# Mutational analysis of a minibinder against S-(hydroxymethyl)glutathione synthase

The target is S-(hydroxymethyl)glutathione synthase from Schizosaccharomyces.

Target sequence: MPEYHGTCLCKAVQVSVQVEKPELGICHCDTCRKWCSAPFMAFAAQDINLEPKDKVSQYASSNIAKRSFCKICGTTLSFFYDDMKQKFVNPWILKDVQNITTGVEVCYDNKPSCYSFDSKAQKYTEAETMAFVNLS

Starting binder sequence: HFARFVREVLEALRSRPADRENVRRAIRELDEMIEELRSRGGDEEDEPMISFLQWMLFFIIAAMDNEMDRREREERRRRHRQ

Predicted complex (target, then binder):
């Protein structure tokens, strides 16, 4: 599995992560847009290492989701549930990532009309999750 | 077997009231499914299923986080009217 390296904006946090496929998930929900001032874009990632740990802040936006960021410059770092293996990382902090594609847009019915992405990615409302069930 | 299991998890989420314990269980089950598929060597046959499960996990976490924020705002409005 490819390993990528990067930093937050101020370079105080060093990042290493394993990303199998550089494929974007994009979430348009209110909470993500409030956090990022934009829809949240992520790679599915594993073995995320953020050092030093005392420069990383975490915020539990509910008892389901945690959001991490640099405590000095505020750079979005990761999004996850508890101590699960599968986490989601800000792709734009990683160096030398090739061939980035858009895989999915979720919470699409929450998207304001003022923007859109030119992509062929599948778009799912909260109710349309069942489309994947029919593909199996 | 994995396709059937994924369908069962999605049916459980849809057919039950969304509560925190059901959502947590679904999240853990999805995470375990991803790890099991990877432990089998990550065949090309498994890659579309791993991608699907990853984005289901992303969606579930984000959607439920957003739903809990919505419920908190509604509760504050009810208390304000008194």
């Amino acid at each position: 599995m490819p390993e990528y390296h990067g930093t937050c904006l101020c370079k105080a946090v060093q990042v290493s992560v394993q990303v199998e496929k550089p494929e974007l998930g994009i979430c348009h929900c209110d909470t993500c847009r409030k956090w990022c001032s934009a829809p949240f874009m992520a790679f599915a990632a594993q073995d995320i290492n953020l050092e030093p740990k005392d420069k990383v802040s975490q915020y539990a936006s509910s008892n389901i989701a945690k959001r991490s960021f640099c405590k000095i410059c505020g750079t979005t770092l990761s999004f996850f549930y508890d101590d699960m293996k599968q986490k989601f990382v800000n792709p734009w902090i990683l160096k030398d990532v090739q061939n980035i594609t858009t895989g999915v847009e979720v919470c699409y019915d929450n998207k304001p009309s003022c923007y859109s992405f030119d992509s062929k990615a599948q778009k799912y409302t909260e109710a349309e999750t069942m489309a994947f069930v029919n593909l199996s | 077997h994995f396709a059937r299991f994924v369908r069962e998890v999605l049916e459980a989420l849809r057919s039950r009231p969304a509560d925190r314990e059901n959502v947590r269980r679904a999240i853990r089950e999805l995470d375990e499914m991803i790890e099991e598929l990877r432990s089998r060597g990550g065949d090309e046959e498994d890659e579309p299923m791993i991608s699907f499960l990853q984005w289901m996990l992303f969606f579930i976490i984000a959607a439920m986080d957003n739903e809990m924020d919505r419920r908190e705002r509604e509760e504050r409005r009810r208390r304000h009217r008194q």

All structures and binding outcomes described here are computational predictions, and none has been measured experimentally.

## 1. Q54K, F58V, I61D and D65E

In this model, Q54K, F58V, I61D and D65E appear to leave the binder far worse at binding the target, and they are discarded. In the starting binder, all four positions lie on helix 3. Q54 hydrogen-bonds to target Q86, F58 fills a hydrophobic patch around target F40, F79 and F88, I61 rests against target F79 and Y81, and D65 pairs with target R67. The mutant cannot be placed reliably, but shrinking the aromatic ring and putting a charge in a nonpolar site are plausible causes.

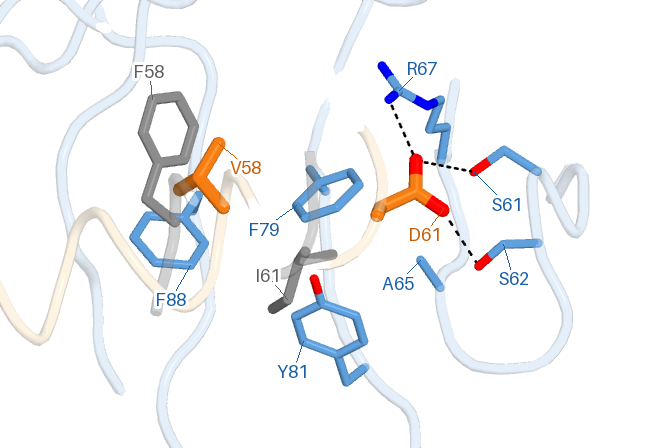
F58V and I61D near target F79, Y81 and F88, with old side chains in gray, new ones in orange and target residues in blue. Each close-up shows one of several predicted models, with close polar atoms joined by dashes; only those that persist from model to model count as bonds in the text.

## 2. R24K, L57Q and F59A

The R24K, L57Q, F59A mutant is predicted to bind about as well as the starting design, which is retained. On helix 2, K24 meets target Y81 as the arginine does. On helix 3, Q57 trades target F88 for M84, while A59 keeps target V106 but loses C107, E126 and T129. The phenylalanine at 59 therefore seems dispensable, although new contacts elsewhere may compensate.

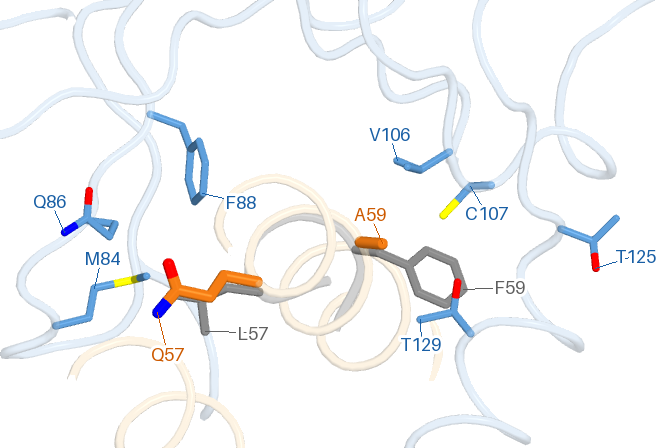
F59A and L57Q with target M84, Q86, F88, V106 and T129.

## 3. R14Y and E47V

The binder with R14Y and E47V is a comparable hit in the predictions, and neither mutation is adopted. On helix 1, R14 only grazes target M130, whereas tyrosine lies against both M130 and V133. Position 47 stays marginal with either side chain. The added packing may be too peripheral to matter, or offset by a lost salt bridge between binder R38 and target E20.

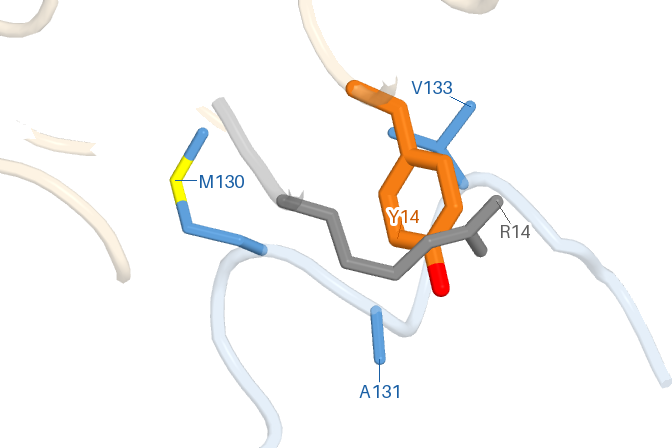
R14Y beside target M130, A131 and V133, with the old binder superposed on the new pose.

## 4. R14K, R28K and D65I

With R14K, R28K and D65I applied, predicted binding is reduced, so the starting design stands. Position 14 remains at the fringe. On helix 2, K28 gives up the arginine's hydrogen bond to target Y81 and salt bridge to D82. I65 fits against target T31, I64 and F79, but cannot reproduce the aspartate's bonds to S61, S62 and R67. Nonpolar contact seems a poor substitute for these polar links.

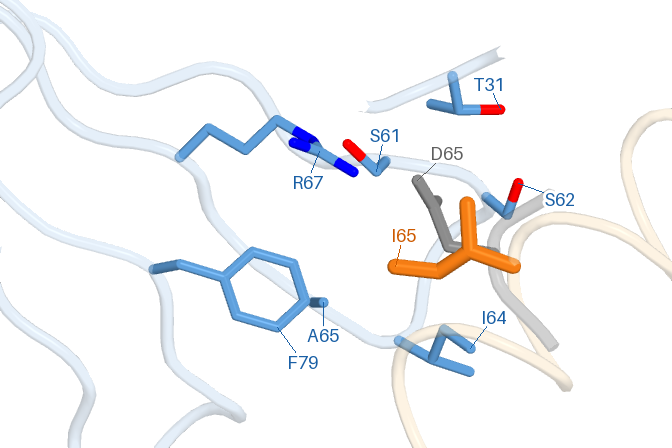
D65I among target T31, S61, S62, R67 and F79.

## 5. E11D, R24W and S51T

After E11D, R24W and S51T, the binder likely binds more loosely in the model, and the mutant is set aside. D11 loses a faint contact with target M130, while W24 keeps target Y81 and adds I64. On helix 3, T51 fails to preserve the serine's hydrogen bond to target E23. That loss may outweigh the extra aromatic surface, though the effects cannot be separated.

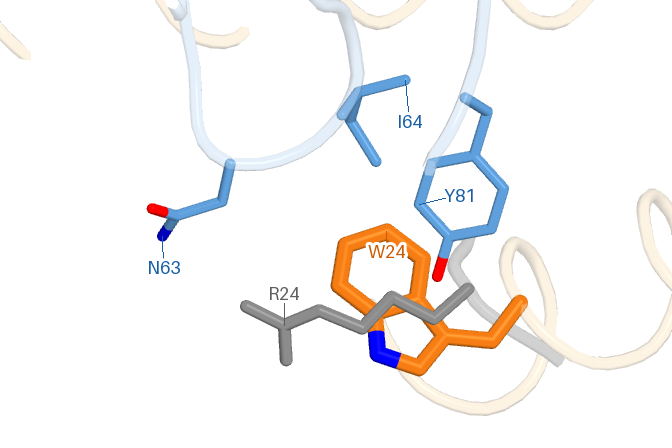
R24W beside target N63, I64 and Y81.

## 6. F59W and N66D

F59W and N66D appear to improve binding in this model, and the mutant becomes the best design so far. Tryptophan keeps target V106 and T129, extends to Y124, E128 and F132, and hydrogen-bonds to the T125 backbone. Although alanine is tolerated here, a larger ring with a hydrogen-bond donor may exploit surface that phenylalanine leaves unused. D66 retains the bonds to target T31, but loses N110 and sits near the acidic D30 and E126. W59 is thus the likelier contributor, though it is not tested alone.

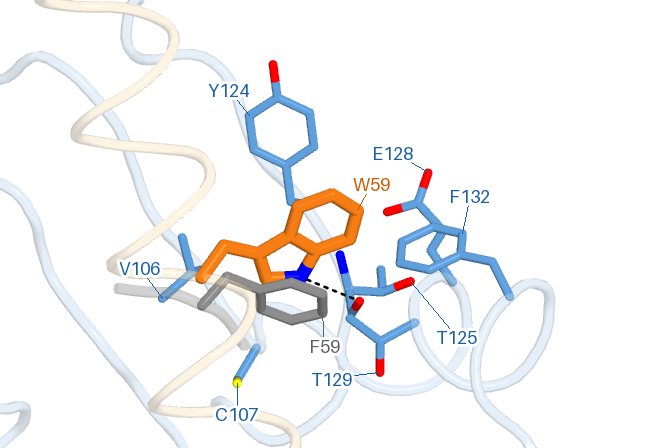
F59W with target V106, Y124, T125, E128, T129 and F132.

## 7. R20E, G42R and L57K

The R20E, G42R, L57K mutant is predicted to bind less well than the best design so far and is dropped. On helix 2, position 20 moves from skimming target N63 to resting on I64. Loop position 42 has no stable contact before or after. K57 exchanges the leucine's packing on target Q86 for a bond to its backbone and contact with M84 and F88. The binder also shifts, and its R28 loses the salt bridge to target D82, so the cost may lie away from the mutated sites.

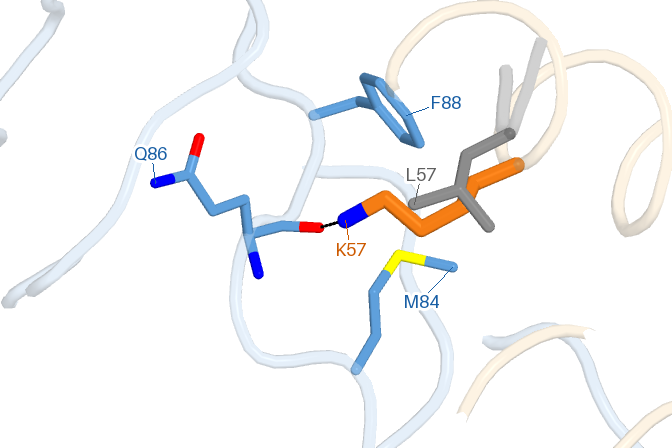
L57K near target M84, Q86 and F88.

## 8. Q54I, I61L and D69Q

The binder with Q54I, I61L and D69Q is a stronger predicted hit, and all three mutations are carried forward. I54 gives up the hydrogen bond to target Q86 but lies against Q86 and F88. L61 keeps target F79 and exchanges Y81 for I64, A65 and F80. Where D69 hardly reaches the target, glutamine meets T31 and bonds to the S61 backbone. A closer nonpolar fit and the new hydrogen bond could both contribute.

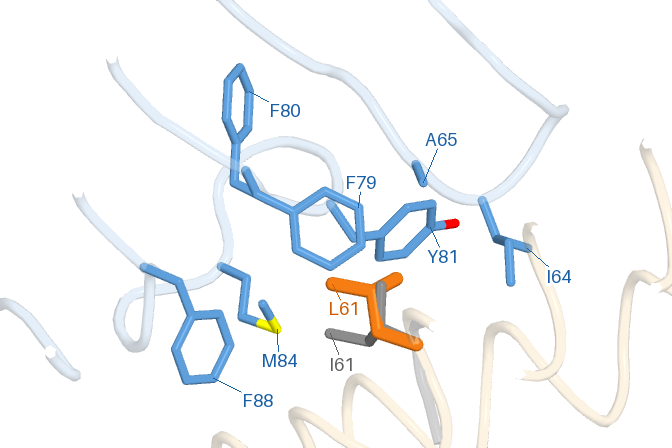
I61L among target I64, A65, F79, F80 and Y81.

## 9. R20E, L57K, M64F and E67M

With R20E, L57K, M64F and E67M applied, computed binding is enhanced, giving a new best design so far. E20 hydrogen-bonds to target N63, and K57 trades packing on target Q86 and F88 for a bond to Q86 and contact with M84. On helix 3, position 64 turns from target T129 to I64, while M67 keeps target M130 and removes a negative charge near E126. Because R20E and L57K also occur in the weaker mutant 7, the gain may come from F64, M67 or the changed background.

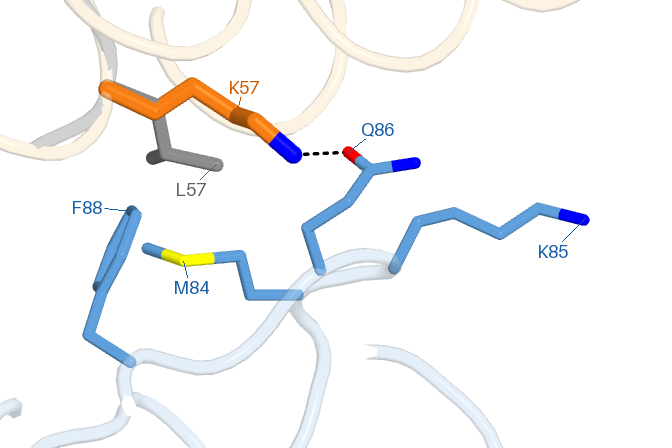
L57K with target M84, K85, Q86 and F88.

## 10. D31Y and F52I

After D31Y and F52I, the binder is expected to bind more loosely, and both are rejected. On helix 2, tyrosine still touches target K85 but loses the aspartate's hydrogen bond to its backbone. I52 loses only a glancing contact with target Y124, though binder M56 also leaves that residue. A small carboxylate probably suits the lysine-bearing loop better than a bulky ring.

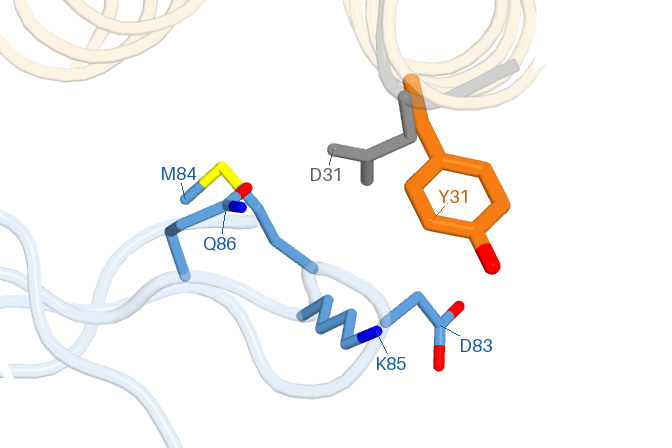
D31Y beside target D83, M84, K85 and Q86.

## 11. A18W, I54Q and R70H

In this model, A18W, I54Q and R70H appear to weaken binding, so the best design so far is unchanged. Loop residue A18 touches target V133, whereas tryptophan finds no lasting partner. Restoring Q54 adds target A44 but not the original hydrogen bond to Q86. At 70, histidine bonds to target D30 in place of the arginine's salt bridge to E126. Losing a positive charge beside this acidic patch may be costly.

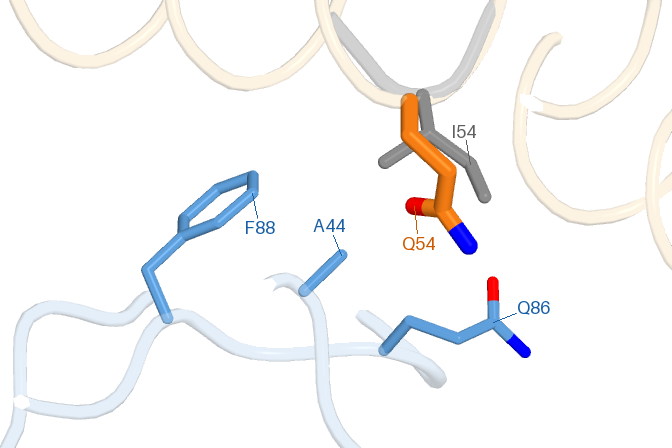
I54Q near target A44, Q86 and F88.

## 12. L13Q, E20Y and Q69E

The L13Q, E20Y, Q69E mutant has weaker predicted binding and is not kept. On helix 1, Q13 loses the leucine's contact with target F132. Y20 still covers target N63 and I64, but without the hydrogen bond. E69 drifts from target T31 and no longer bonds to the S61 backbone. Since aspartate also engages poorly at 69, this site seems to prefer a neutral amide.

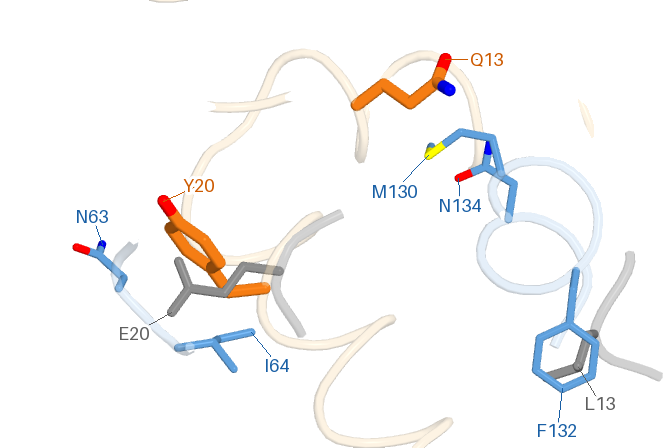
E20Y and L13Q with target N63, I64, M130 and F132.

## 13. A62G and F64A

The binder with A62G and F64A is a weaker hit in the model, and the previous residues stay. G62 retains little of the alanine's contact with target F79, and A64 cannot reach target I64 as phenylalanine does. Binder F58 also loses target F79. The smaller side chains probably leave gaps, and glycine may additionally destabilize helix 3.

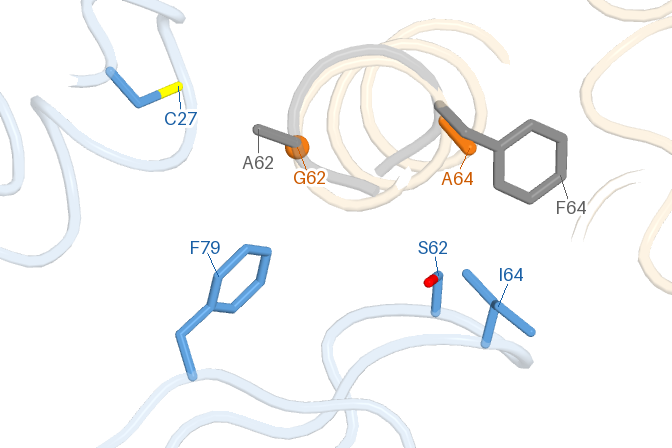
A62G and F64A near target C27, S62, I64 and F79.

## 14. D19T, R24K and S51R

With D19T, R24K and S51R applied, binding is predicted to be enhanced, and this mutant becomes the best design so far. Loop position 19 remains out of contact. K24 keeps target I64 and Y81 but loses the arginine's hydrogen bonds. R51 upgrades a hydrogen bond with target E23 to a salt bridge and also lies along K21, while binder R14 now engages target E128. As R24K brings no evident gain in mutant 2, the charge pair at 51 is an attractive, though unisolated, explanation.

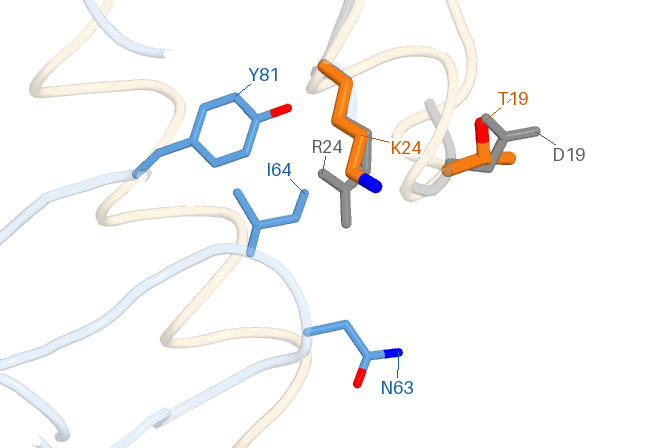
R24K and D19T, shown with target N63, I64 and Y81.

## 15. K24V, R38Y, F58W and A63D

After K24V, R38Y, F58W and A63D, the binder likely binds more loosely in the prediction, and none is retained. V24 preserves the lysine's contacts. On helix 2, Y38 reduces the salt bridge with target E20 to a hydrogen bond and loses Q46. W58 occupies nearly the same patch as phenylalanine, lacking only target A42, while D63 loses the alanine's contact with target T129. The penalty may therefore stem from 38 and 63 as much as from the larger ring.

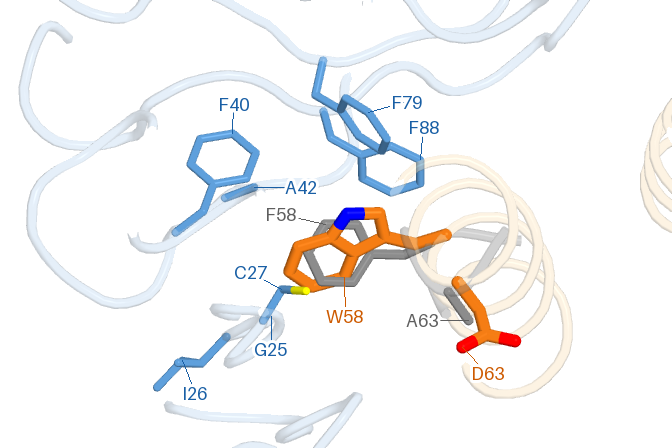
F58W among target G25, I26, C27, F40, A42, F79 and F88.

## 16. K57M, F58M and D65E

In this model, K57M, F58M and D65E appear to leave the binder far worse at binding, and they are discarded. M57 keeps target M84 but cannot make the lysine's bond to Q86. M58 touches only target G25 and F88, vacating most of the hydrophobic patch. E65 retains target S61 and R67 but loses S62. Like mutant 1, this one combines loss of the ring at 58 with D65E, so either may be responsible, although the disruption at 58 is more extensive.

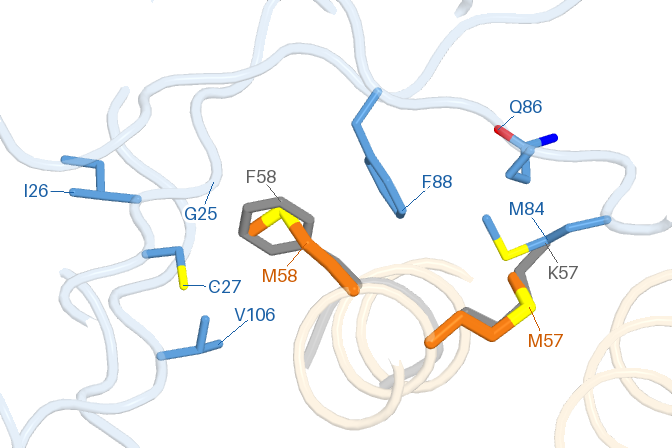
F58M and K57M with target G25, C27, M84, Q86, F88 and V106.

## 17. L10W, R38S and W55L

The L10W, R38S, W55L mutant is predicted to bind less well and is also dropped. On helix 1, position 10 moves from brushing target Y124 to contacting E128. S38 is too short to reach the arginine's partners, target E20 and Q46. On helix 3, L55 touches target G103 and V104, but loses the tryptophan's hydrogen bond to E23 and its packing on L24, G25 and F88. The new contacts apparently cannot repay these losses.

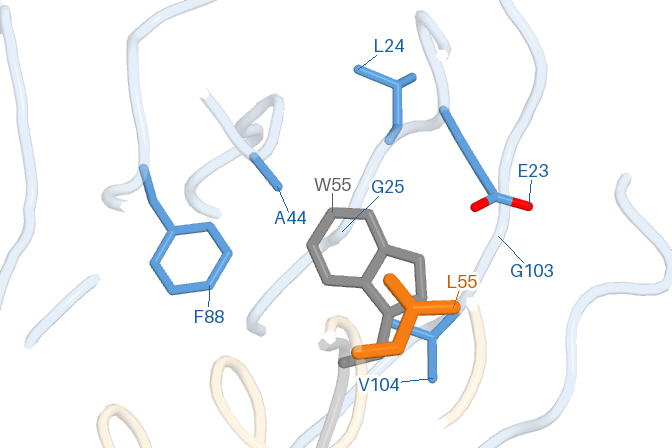
W55L near target E23, L24, G25, F88, G103 and V104.

## 18. A18M, I54F and M67Q

The binder with A18M, I54F and M67Q is a far weaker predicted hit, and the mutations are rejected. M18 loses the alanine's contact with target M130, and Q67 loses the methionine's contact with target F132. F54 meets target Q86 just as isoleucine does. The ring might crowd binder W55, which loses packing on target E23, but the contacts do not fully explain so large a drop.

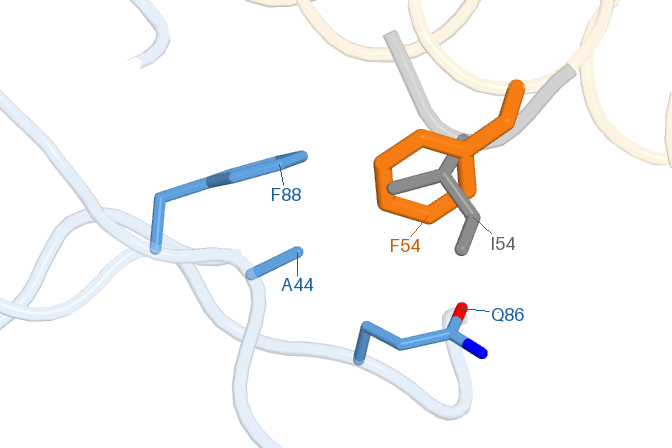
I54F beside target A44, Q86 and F88.

## The final design and the target's preferences

The best design overall is mutant 14, which includes the mutations of mutants 6, 8 and 9. It has a confidently modelled interface and is predicted to bind far better than the starting design.

Final binder sequence: HFARFVREVLEALRSRPATEENVKRAIRELDEMIEELRSRGGDEEDEPMIRFLIWMKFWILAAFDDMMQRREREERRRRHRQ

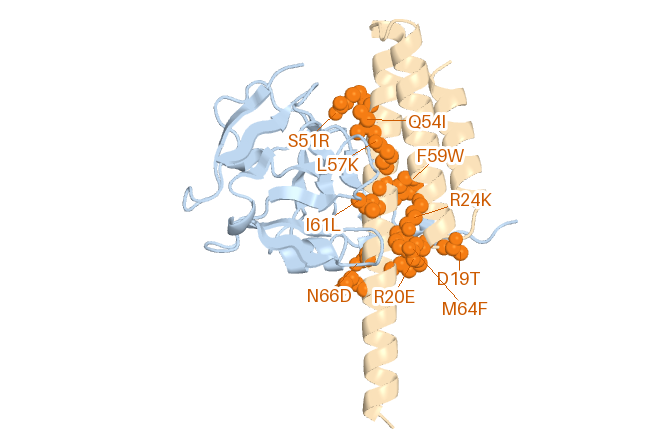
The final complex, with the target in pale blue, the binder in pale orange and side chains that differ from the start as orange spheres.

Because mutations are tested in groups, preferences at single positions remain inferences. The predictions favor an interface carried by binder helix 3, with F58 in the patch formed by target F40, F79 and F88, W55 reaching target E23 and F88, and W59 against target Y124 and T129. Around these, they favor aliphatic side chains at 54 and 61, alanine at 62 and 63, and larger nonpolar residues at 64 and 67.

At the polar rim, the predictions favor binder D65 against target S61, S62 and R67, and binder D31 against target K85. Arginines at 38, 51 and 70 complement target E20, E23 and E126, respectively, while binder E20 and Q69 supply further hydrogen bonds.

The changes to avoid, by these predictions, are nonaromatic residues at 58, replacement of D65, shrinkage at 55, 62 or 64, bulky residues at 18 or 54, and loss of the arginines that face the target's acidic residues.